The starting design was an 86-residue minibinder directed at a bacterial DUF2185 domain-containing protein. It rested on the target through two helices and the loop between them.

Target sequence: MSLFKKFPFKDKPNTASITCVHILDEKKPILYVSHDADDGYWQFLCGKNHNIEDSRVISLQQIYEFDKSIKEIANLEYGKIAYRKDKNSKWNIQ

Starting design: SEEEFRRIVRRLRRFLDILAAQFEVLVYGPTNADKDDFLGTVLPIVNMFIAMNGVTNPKRIAILYGLYDEFVETVERIHEEWLASQ

Predicted starting complex, target first:
Amino acid sequence: MSLFKKFPFKDKPNTASITCVHILDEKKPILYVSHDADDGYWQFLCGKNHNIEDSRVISLQQIYEFDKSIKEIANLEYGKIAYRKDKNSKWNIQ
Amino acid sequence: SEEEFRRIVRRLRRFLDILAAQFEVLVYGPTNADKDDFLGTVLPIVNMFIAMNGVTNPKRIAILYGLYDEFVETVERIHEEWLASQ
């Protein structure tokens, strides 16, 4: 447990997660989050269509530093999806 | 077609080259990315890429997984260099 920074996920901060180039390079807001049912991967996506090649890998800590509002869904259960209309909207859990 | 397959190979190679460069940034960054976790995250993406492009010929599939193997070697070399620098 890190006592220097409050980390909201149960996963280790250096855990790999999937994002897209639109968030990483274009700084689009995170609008779609999934906690994969099969292998537990986290995905943080812009919510728009993209090619597989638009996928990027980022540490869970780095995506959290990018948008601290994802702490609101850090307890998202395996197999669940959180989405929102824009960065100021509430997360809808499915 | 052979031309279509060569385009698929170039796309995957370019994508994996981008990810290898990304691993270098991540492992030298403040989080010190875990090599095995990173490779394990990429492999399903490669599987999906092959499936979505409709590649079913076993020899062609082997060629594409060969690109992943080269990528693994690159990531491992980057990781070894990082370990030596600690």

All structures and binding effects described here were computed, and none was measured.

On the binder's first helix, R11 formed a salt bridge with target E53, and F15 lay against E53 and S55. Binder I18, L19 and Q22 gathered around target R56, with Q22 also hydrogen bonding to the backbone of V57, while binder L26 touched I58. In the loop, T31 met target N14, S59 and Q61. The second helix ran from D37, hydrogen bonded to the backbone of target A16, through F38 and T41, both against target V57, to M48 and M52 on target I52. Each mutant was made from the template, meaning the best design up to that point, and compared with it.

## Mutant 1: positions 37 and 44

Two edits were made in the second helix, D to T at position 37 and P to K at position 44. D37 had touched target A16 and bonded to its backbone, whereas P44 had no consistent partner. Computed binding went up sharply, and this mutant became the template.

T37 kept the hydrogen bond and touched target T15 and Y41. K44 lay against target I18 and formed salt bridges with D36, D38 and D39. Nearby, binder D34 gained a backbone hydrogen bond with target N14. Lysine probably suited the acidic cluster, and removing a proline may have steadied the helix. Losing the aspartate also took away a negative charge facing an acidic target. Because the edits came together, their shares of the gain could not be separated.

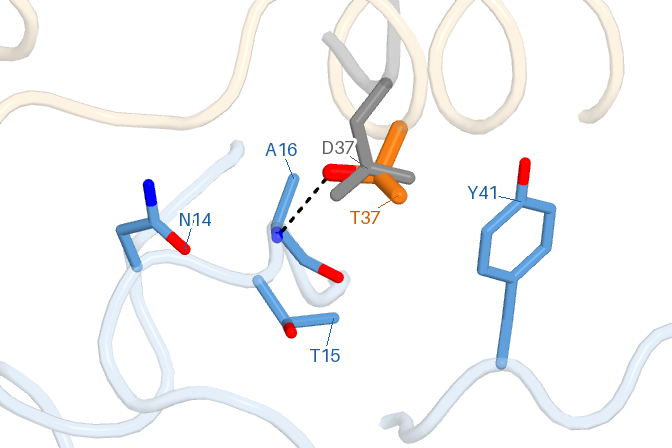
D to T at position 37, with the old side chain in gray, the new one in orange and target N14, T15, A16 and Y41 in blue. Only one of the repeated predictions is pictured each time, with dashes for its possible hydrogen bonds; some don't hold up in repeat predictions, and the text doesn't count them.

## Mutant 2: positions 11 and 33

This mutant combined R to T at position 11 with A to R at position 33. R11 had paired with target E53, and A33, in the loop, had only grazed target N14. The mutant was predicted to bind much worse, and neither edit was kept.

The binder could not be placed reliably on the target, so there were no new contacts to interpret. The loss of the salt bridge, the weak helix preference of threonine and a bulky charged group in the loop were all possible contributors.

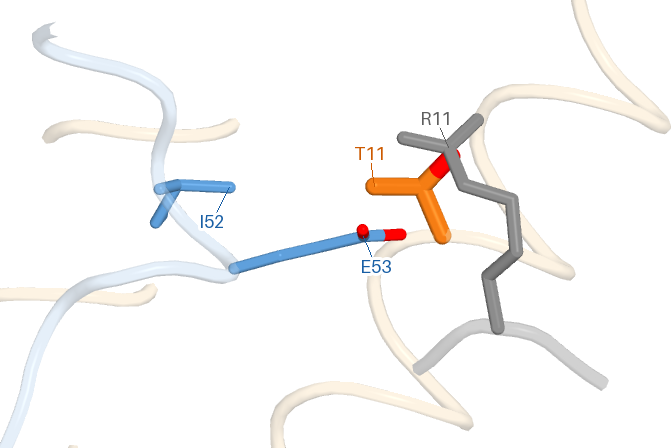
R to T at position 11, shown with target I52 and E53.

## Mutant 3: position 15

The edit F to Y at position 15 added a hydroxyl to a ring that had rested on target E53 and S55. It was expected to hurt binding, and the template retained F15.

Y15 held both contacts and added a hydrogen bond to the backbone of S55. Elsewhere, however, binder K44 lost target I18 and its salt bridge with D38, and binder T37 lost T15. Accommodating the hydroxyl may have shifted the binder, so that a local hydrogen bond came at the expense of more useful contacts farther away.

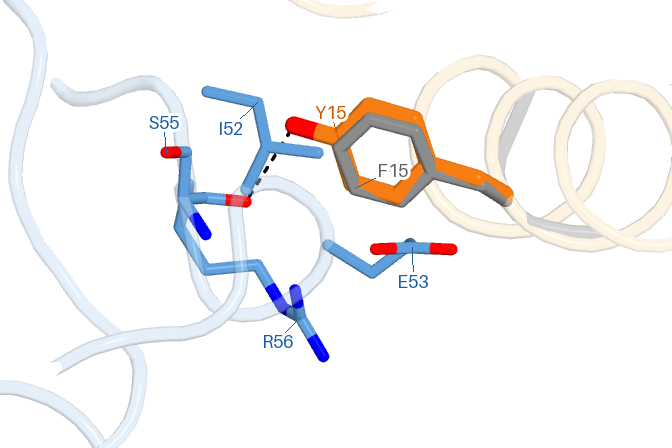
F to Y at position 15, beside target I52, E53, S55 and R56.

## Mutant 4: position 41

Binder T41 had touched target I18 and V57. The edit T to V at position 41 exchanged its hydroxyl for a methyl group while preserving its branched shape. The result was predicted to bind much better and became the new template.

V41 contacted target A16 and Y41 as well as I18 and V57. These residues form a largely nonpolar patch. A hydroxyl buried there would give up water with little in return, which probably explains why a hydrocarbon of almost the same size fitted so much better.

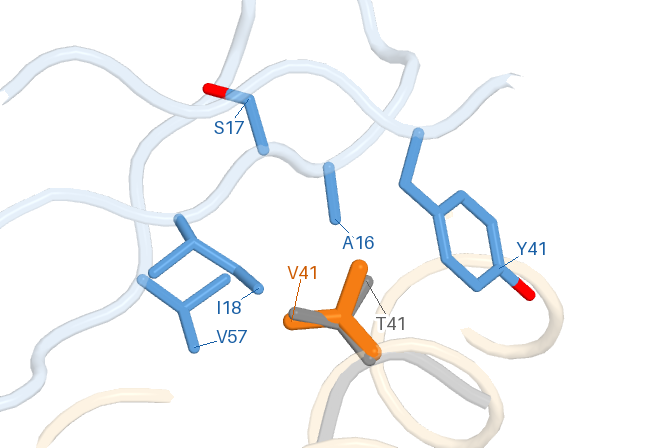
T to V at position 41, among target A16, S17, I18, Y41 and V57.

## Mutant 5: position 33

In the loop, A to I at position 33 enlarged a residue that had made only glancing contact with target N14. Computed binding went up, and I33 joined T37, V41 and K44 in the template.

The isoleucine reached target A16 and S59, apparently filling space that alanine had left empty. Arginine at this position had been part of the large predicted loss in mutant 2, which suggested that nonpolar character mattered along with size, although that mutant carried another edit too.

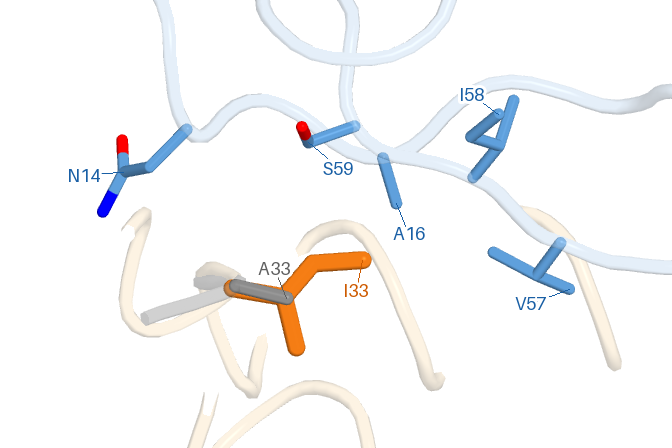
A to I at position 33, with target N14, A16, V57, I58 and S59.

## Mutant 6: position 38

The ring of binder F38 had lain against target V57. With F to I at position 38, computed binding went down steeply, and the edit was discarded.

I38 only brushed target A16 and V57. Binder Q22 also lost its packing against R56 and V57, and binder T31 its hydrogen bond to S59. Isoleucine is hydrophobic, but it is shorter and branches close to the backbone, so it probably could not fill the space of the ring or support the surrounding contacts.

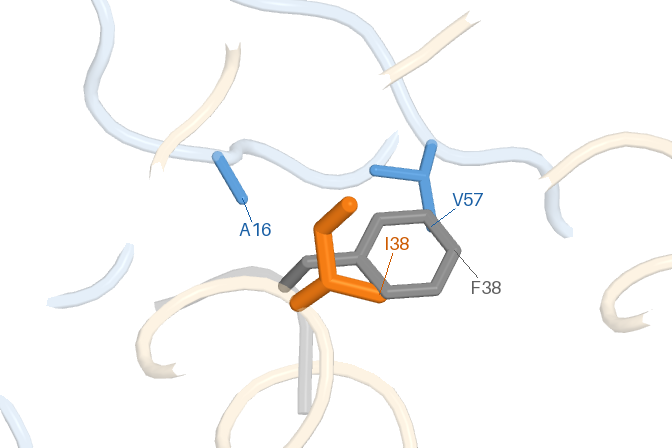
F to I at position 38, near target A16 and V57.

## Mutant 7: positions 22 and 40

Here Q to T at position 22 was paired with G to L at position 40. Q22 had touched target R56 and V57 and bonded to the V57 backbone, while G40 had scarcely met target Y41. Together the edits were expected to hurt, so the template stayed as it was.

T22 made no lasting contact, and L40 engaged Y41 little more than glycine had. The binder's loop also lost hydrogen bonds from T31 to target S59 and from D34 to N14. Threonine may have been too short to reach the target, or leucine may have disturbed the seating of the second helix. Neither edit was tested alone.

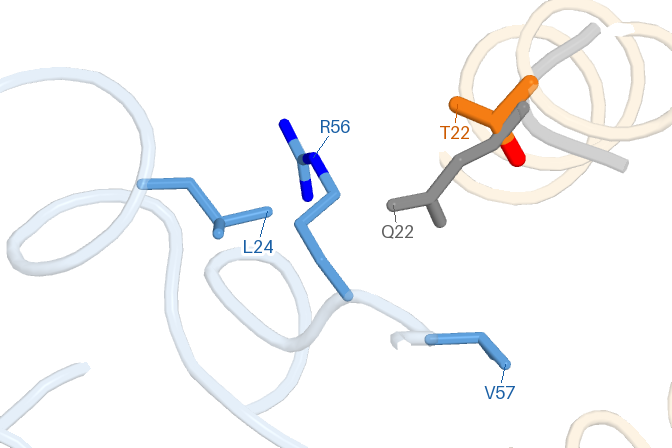
Q to T at position 22, shown with target L24, R56 and V57.

## Mutant 8: positions 48 and 49

The edits were M to I at position 48 and F to Y at position 49. Both old residues had touched target I52, and F49 had also reached E53. Computed binding was essentially unchanged, and the edits were not carried forward.

I48 and Y49 both stayed on I52, although the tyrosine no longer touched E53. This end of the helix seemed to tolerate conservative exchanges that kept I52 covered.

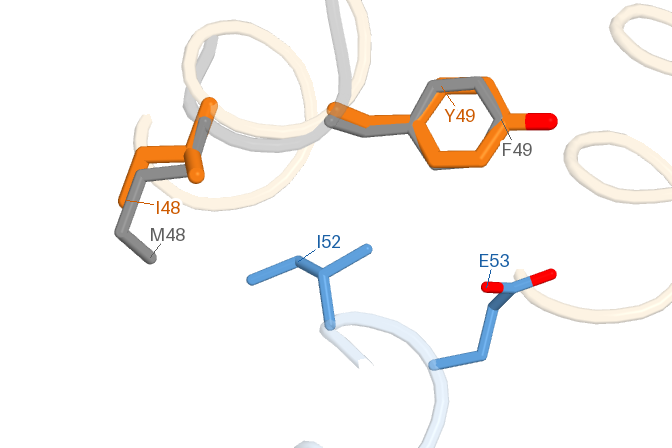
M to I at position 48 and F to Y at position 49, beside target I52 and E53.

## Mutant 9: position 45

The edit I to V at position 45 trimmed one carbon from a side chain that had touched target I18, I52 and S55. The mutant was predicted to bind about as well as the template, which kept I45.

V45 retained target I18 and S55 but fell short of I52. That contact was probably dispensable, perhaps because binder M48 and F49 also covered I52.

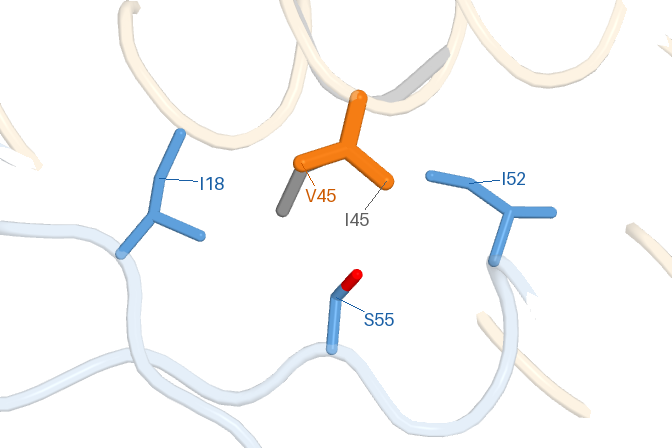
I to V at position 45, with target I18, I52 and S55.

## Mutant 10: position 11

Binder R11, the salt-bridge partner of target E53, was edited alone, with R to N at position 11. Computed binding held about level, and the template was retained.

N11 hardly reached E53, so the salt bridge appeared to be worth little, as is common for charge pairs exposed to water. This made R33 the likelier cause of the loss in mutant 2, though threonine and asparagine need not behave alike at position 11.

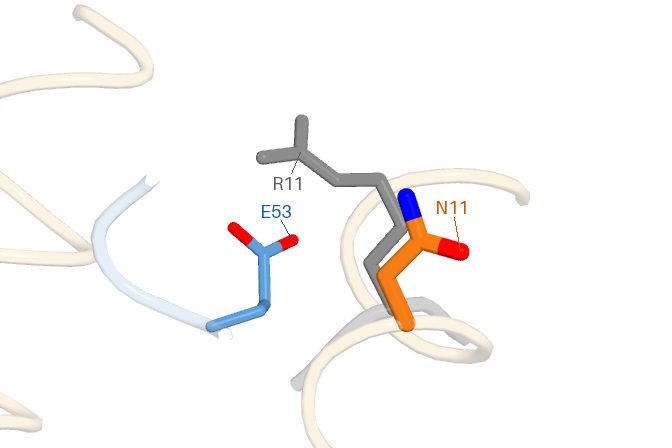
R to N at position 11, opposite target E53.

## Mutant 11: position 45

With I to L at position 45, the residue lying on target I18, I52 and S55 kept its size but changed its branching. The edit was expected neither to help nor to hurt, and it was not adopted.

L45 touched the same target residues. Taken with the valine mutant, this suggested that the site accepted aliphatic side chains of several shapes.

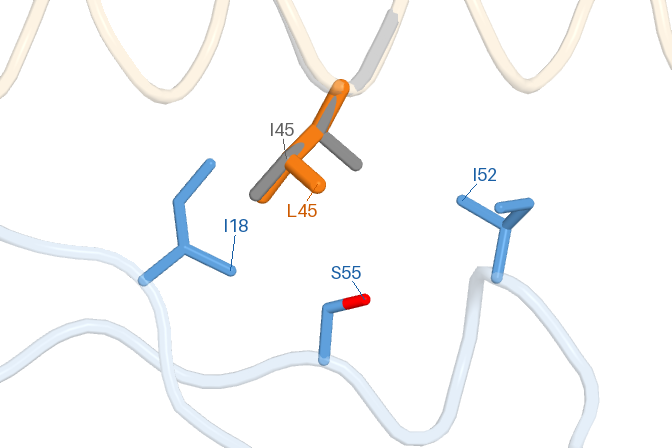
I to L at position 45, among target I18, I52 and S55.

## Mutant 12: position 38

The edit F to W at position 38 enlarged the aromatic group that had rested on target V57. This mutant was predicted to bind much worse, and F38 remained in the template.

W38 still touched V57, but binder Q22 lost its packing on target R56 and V57 along with its hydrogen bond. The larger ring may have wedged the first helix away from the target strand. Since isoleucine had also disturbed Q22, the site seemed to require a particular shape that neither hydrophobicity nor aromaticity guaranteed.

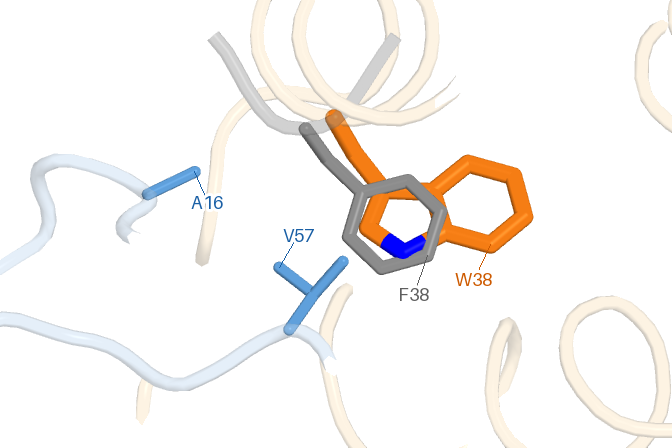
F to W at position 38, shown with target A16 and V57.

## Mutant 13: positions 34 and 38

This mutant joined D to S at position 34 with F to V at position 38. D34 had lain against target N14, their backbones hydrogen bonded, and F38 had covered target V57. Computed binding went down by a wide margin, and both edits were dropped.

Neither new residue held a steady contact. Binder L19 and Q22 also came away from target R56, and Q22 lost its bond to V57. The result agreed with the other replacements of F38, but the edit at position 34 could have added to the loss.

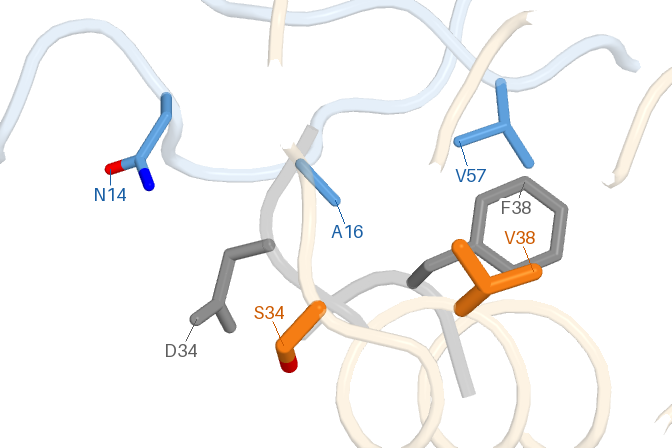
D to S at position 34 and F to V at position 38, with target N14, A16 and V57.

## Mutant 14: position 32

Binder N32 had hydrogen bonded to target N14 through its own backbone. The edit N to E at position 32 made no appreciable difference to predicted binding and was left out of the template.

E32 made the same bond. An interaction that uses the main chain can survive a change of side chain, which probably accounted for the tolerance.

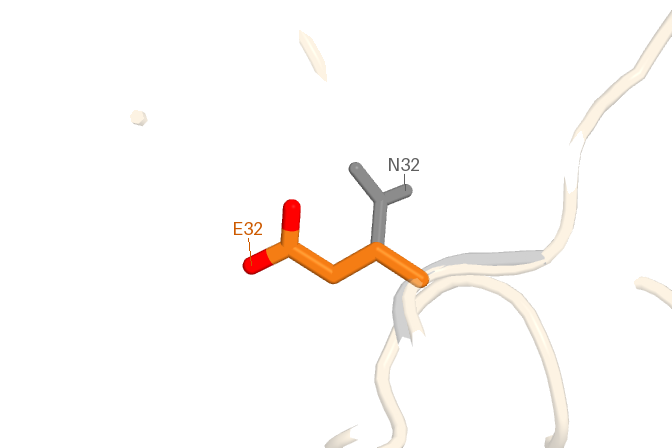
N to E at position 32, with no target residue near enough to be drawn.

## Mutant 15: position 42

The edit V to F at position 42 put a large ring in place of a residue that had just skimmed target V57. It was expected to hurt binding, so V42 stayed.

F42 found no stable partner on the target. Binder L19 moved from target R56 to V57, F15 gained I52, and K44 stopped packing against D36. The ring may have crowded the binder's own helices and altered how they met the target.

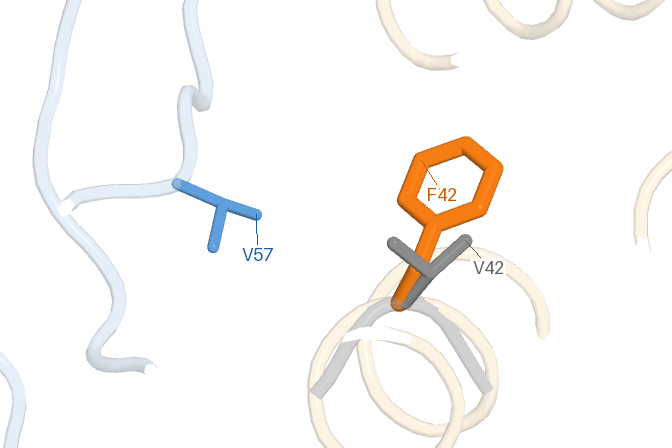
V to F at position 42, near target V57.

## Mutant 16: position 22

The edit Q to M at position 22 replaced the glutamine that had touched target R56 and V57 and bonded to the V57 backbone. Predicted binding stayed about the same, and the template kept Q22.

M22 lay against R56 without the hydrogen bond, and binder I33 gained a contact with target I58. A long, flexible side chain thus seemed sufficient. The loss in mutant 7 was therefore unlikely to reflect this hydrogen bond alone.

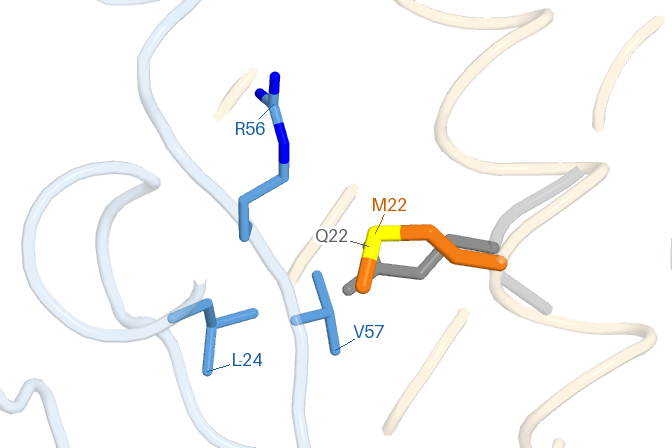
Q to M at position 22, beside target L24, R56 and V57.

## Mutant 17: position 33

Binder I33 had sat against target A16 and S59. After I to F at position 33, computed binding went down, and the isoleucine was retained.

F33 kept those partners and also reached target V57 and I58, but binder T31 lost its hydrogen bond to S59 and T37 its packing on A16. The ring probably overfilled a space that alanine had underfilled, gaining contacts by displacing its neighbours.

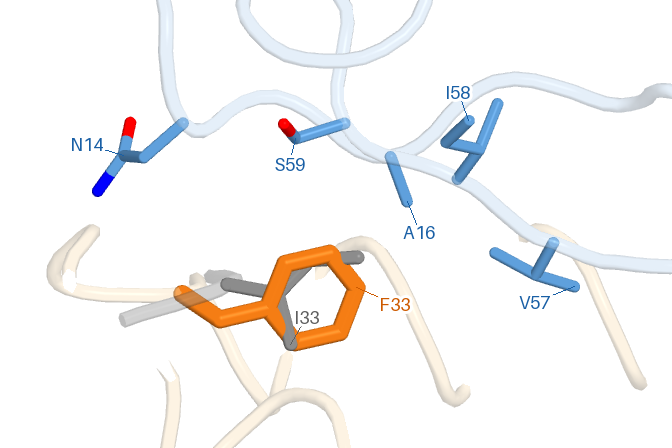
I to F at position 33, among target N14, A16, V57, I58 and S59.

## Mutant 18: position 49

The edit F to V at position 49 removed a ring that had touched target I52 and E53. The mutant was predicted to bind worse and was set aside.

V49 reached only I52. Farther off, binder L19 lost target R56, Q22 its packing on V57, and T31 its bond to S59. Tyrosine had also given up E53 in mutant 8, without a predicted penalty, so the loss of aromatic bulk was the likelier explanation.

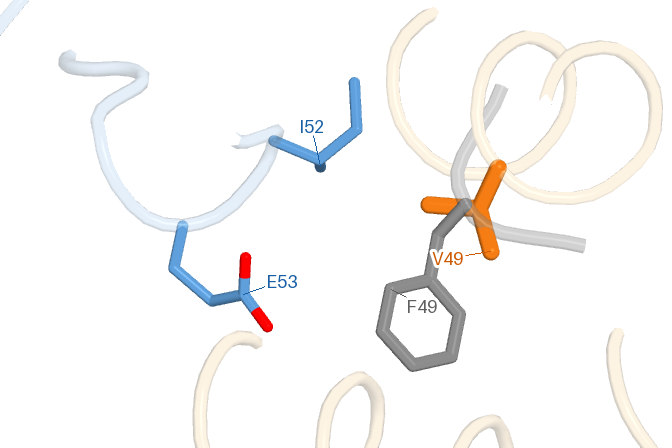
F to V at position 49, shown with target I52 and E53.

## What the target wants from a binder

The best design overall was mutant 5, which was predicted to bind much better than the start. It carried A to I at position 33, D to T at position 37, T to V at position 41 and P to K at position 44.

Final design: SEEEFRRIVRRLRRFLDILAAQFEVLVYGPTNIDKDTFLGVVLKIVNMFIAMNGVTNPKRIAILYGLYDEFVETVERIHEEWLASQ

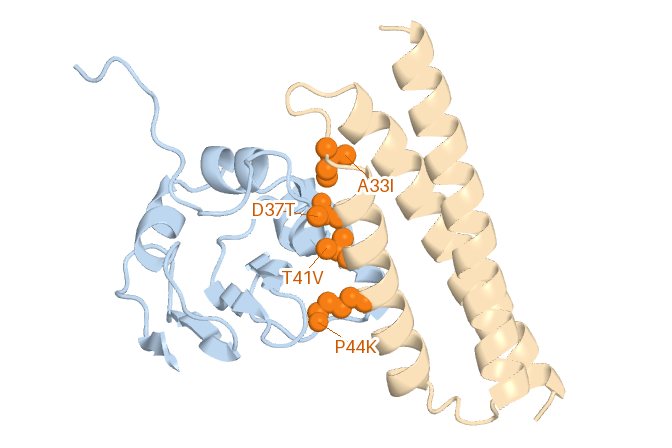
The whole final complex, with the target in pale blue, the binder in pale orange and the side chains that differ from the start as orange spheres.

The predictions favored a closely fitted nonpolar centre over target A16, I18, Y41 and V57. On the binder, this meant valine rather than threonine at position 41, phenylalanine at 38 and a medium-sized aliphatic residue such as isoleucine at 33. They also favored T37 and K44, introduced only as a pair, with the threonine bonded to the backbone of target A16 and the lysine facing D36, D38 and D39. Around this centre, they preferred phenylalanine to tyrosine at binder position 15, an aromatic ring at 49 and probably a long side chain at 22. Positions 11, 32, 45 and 48 accepted at least one alternative with little computed effect.

The edits to avoid, by the same predictions, were a smaller or larger residue at binder position 38, a bulky ring at 33 or 42, a small side chain at 49 and possibly arginine at 33. An added hydrogen bond or a wider contact did not raise computed binding when other parts of the interface loosened with it.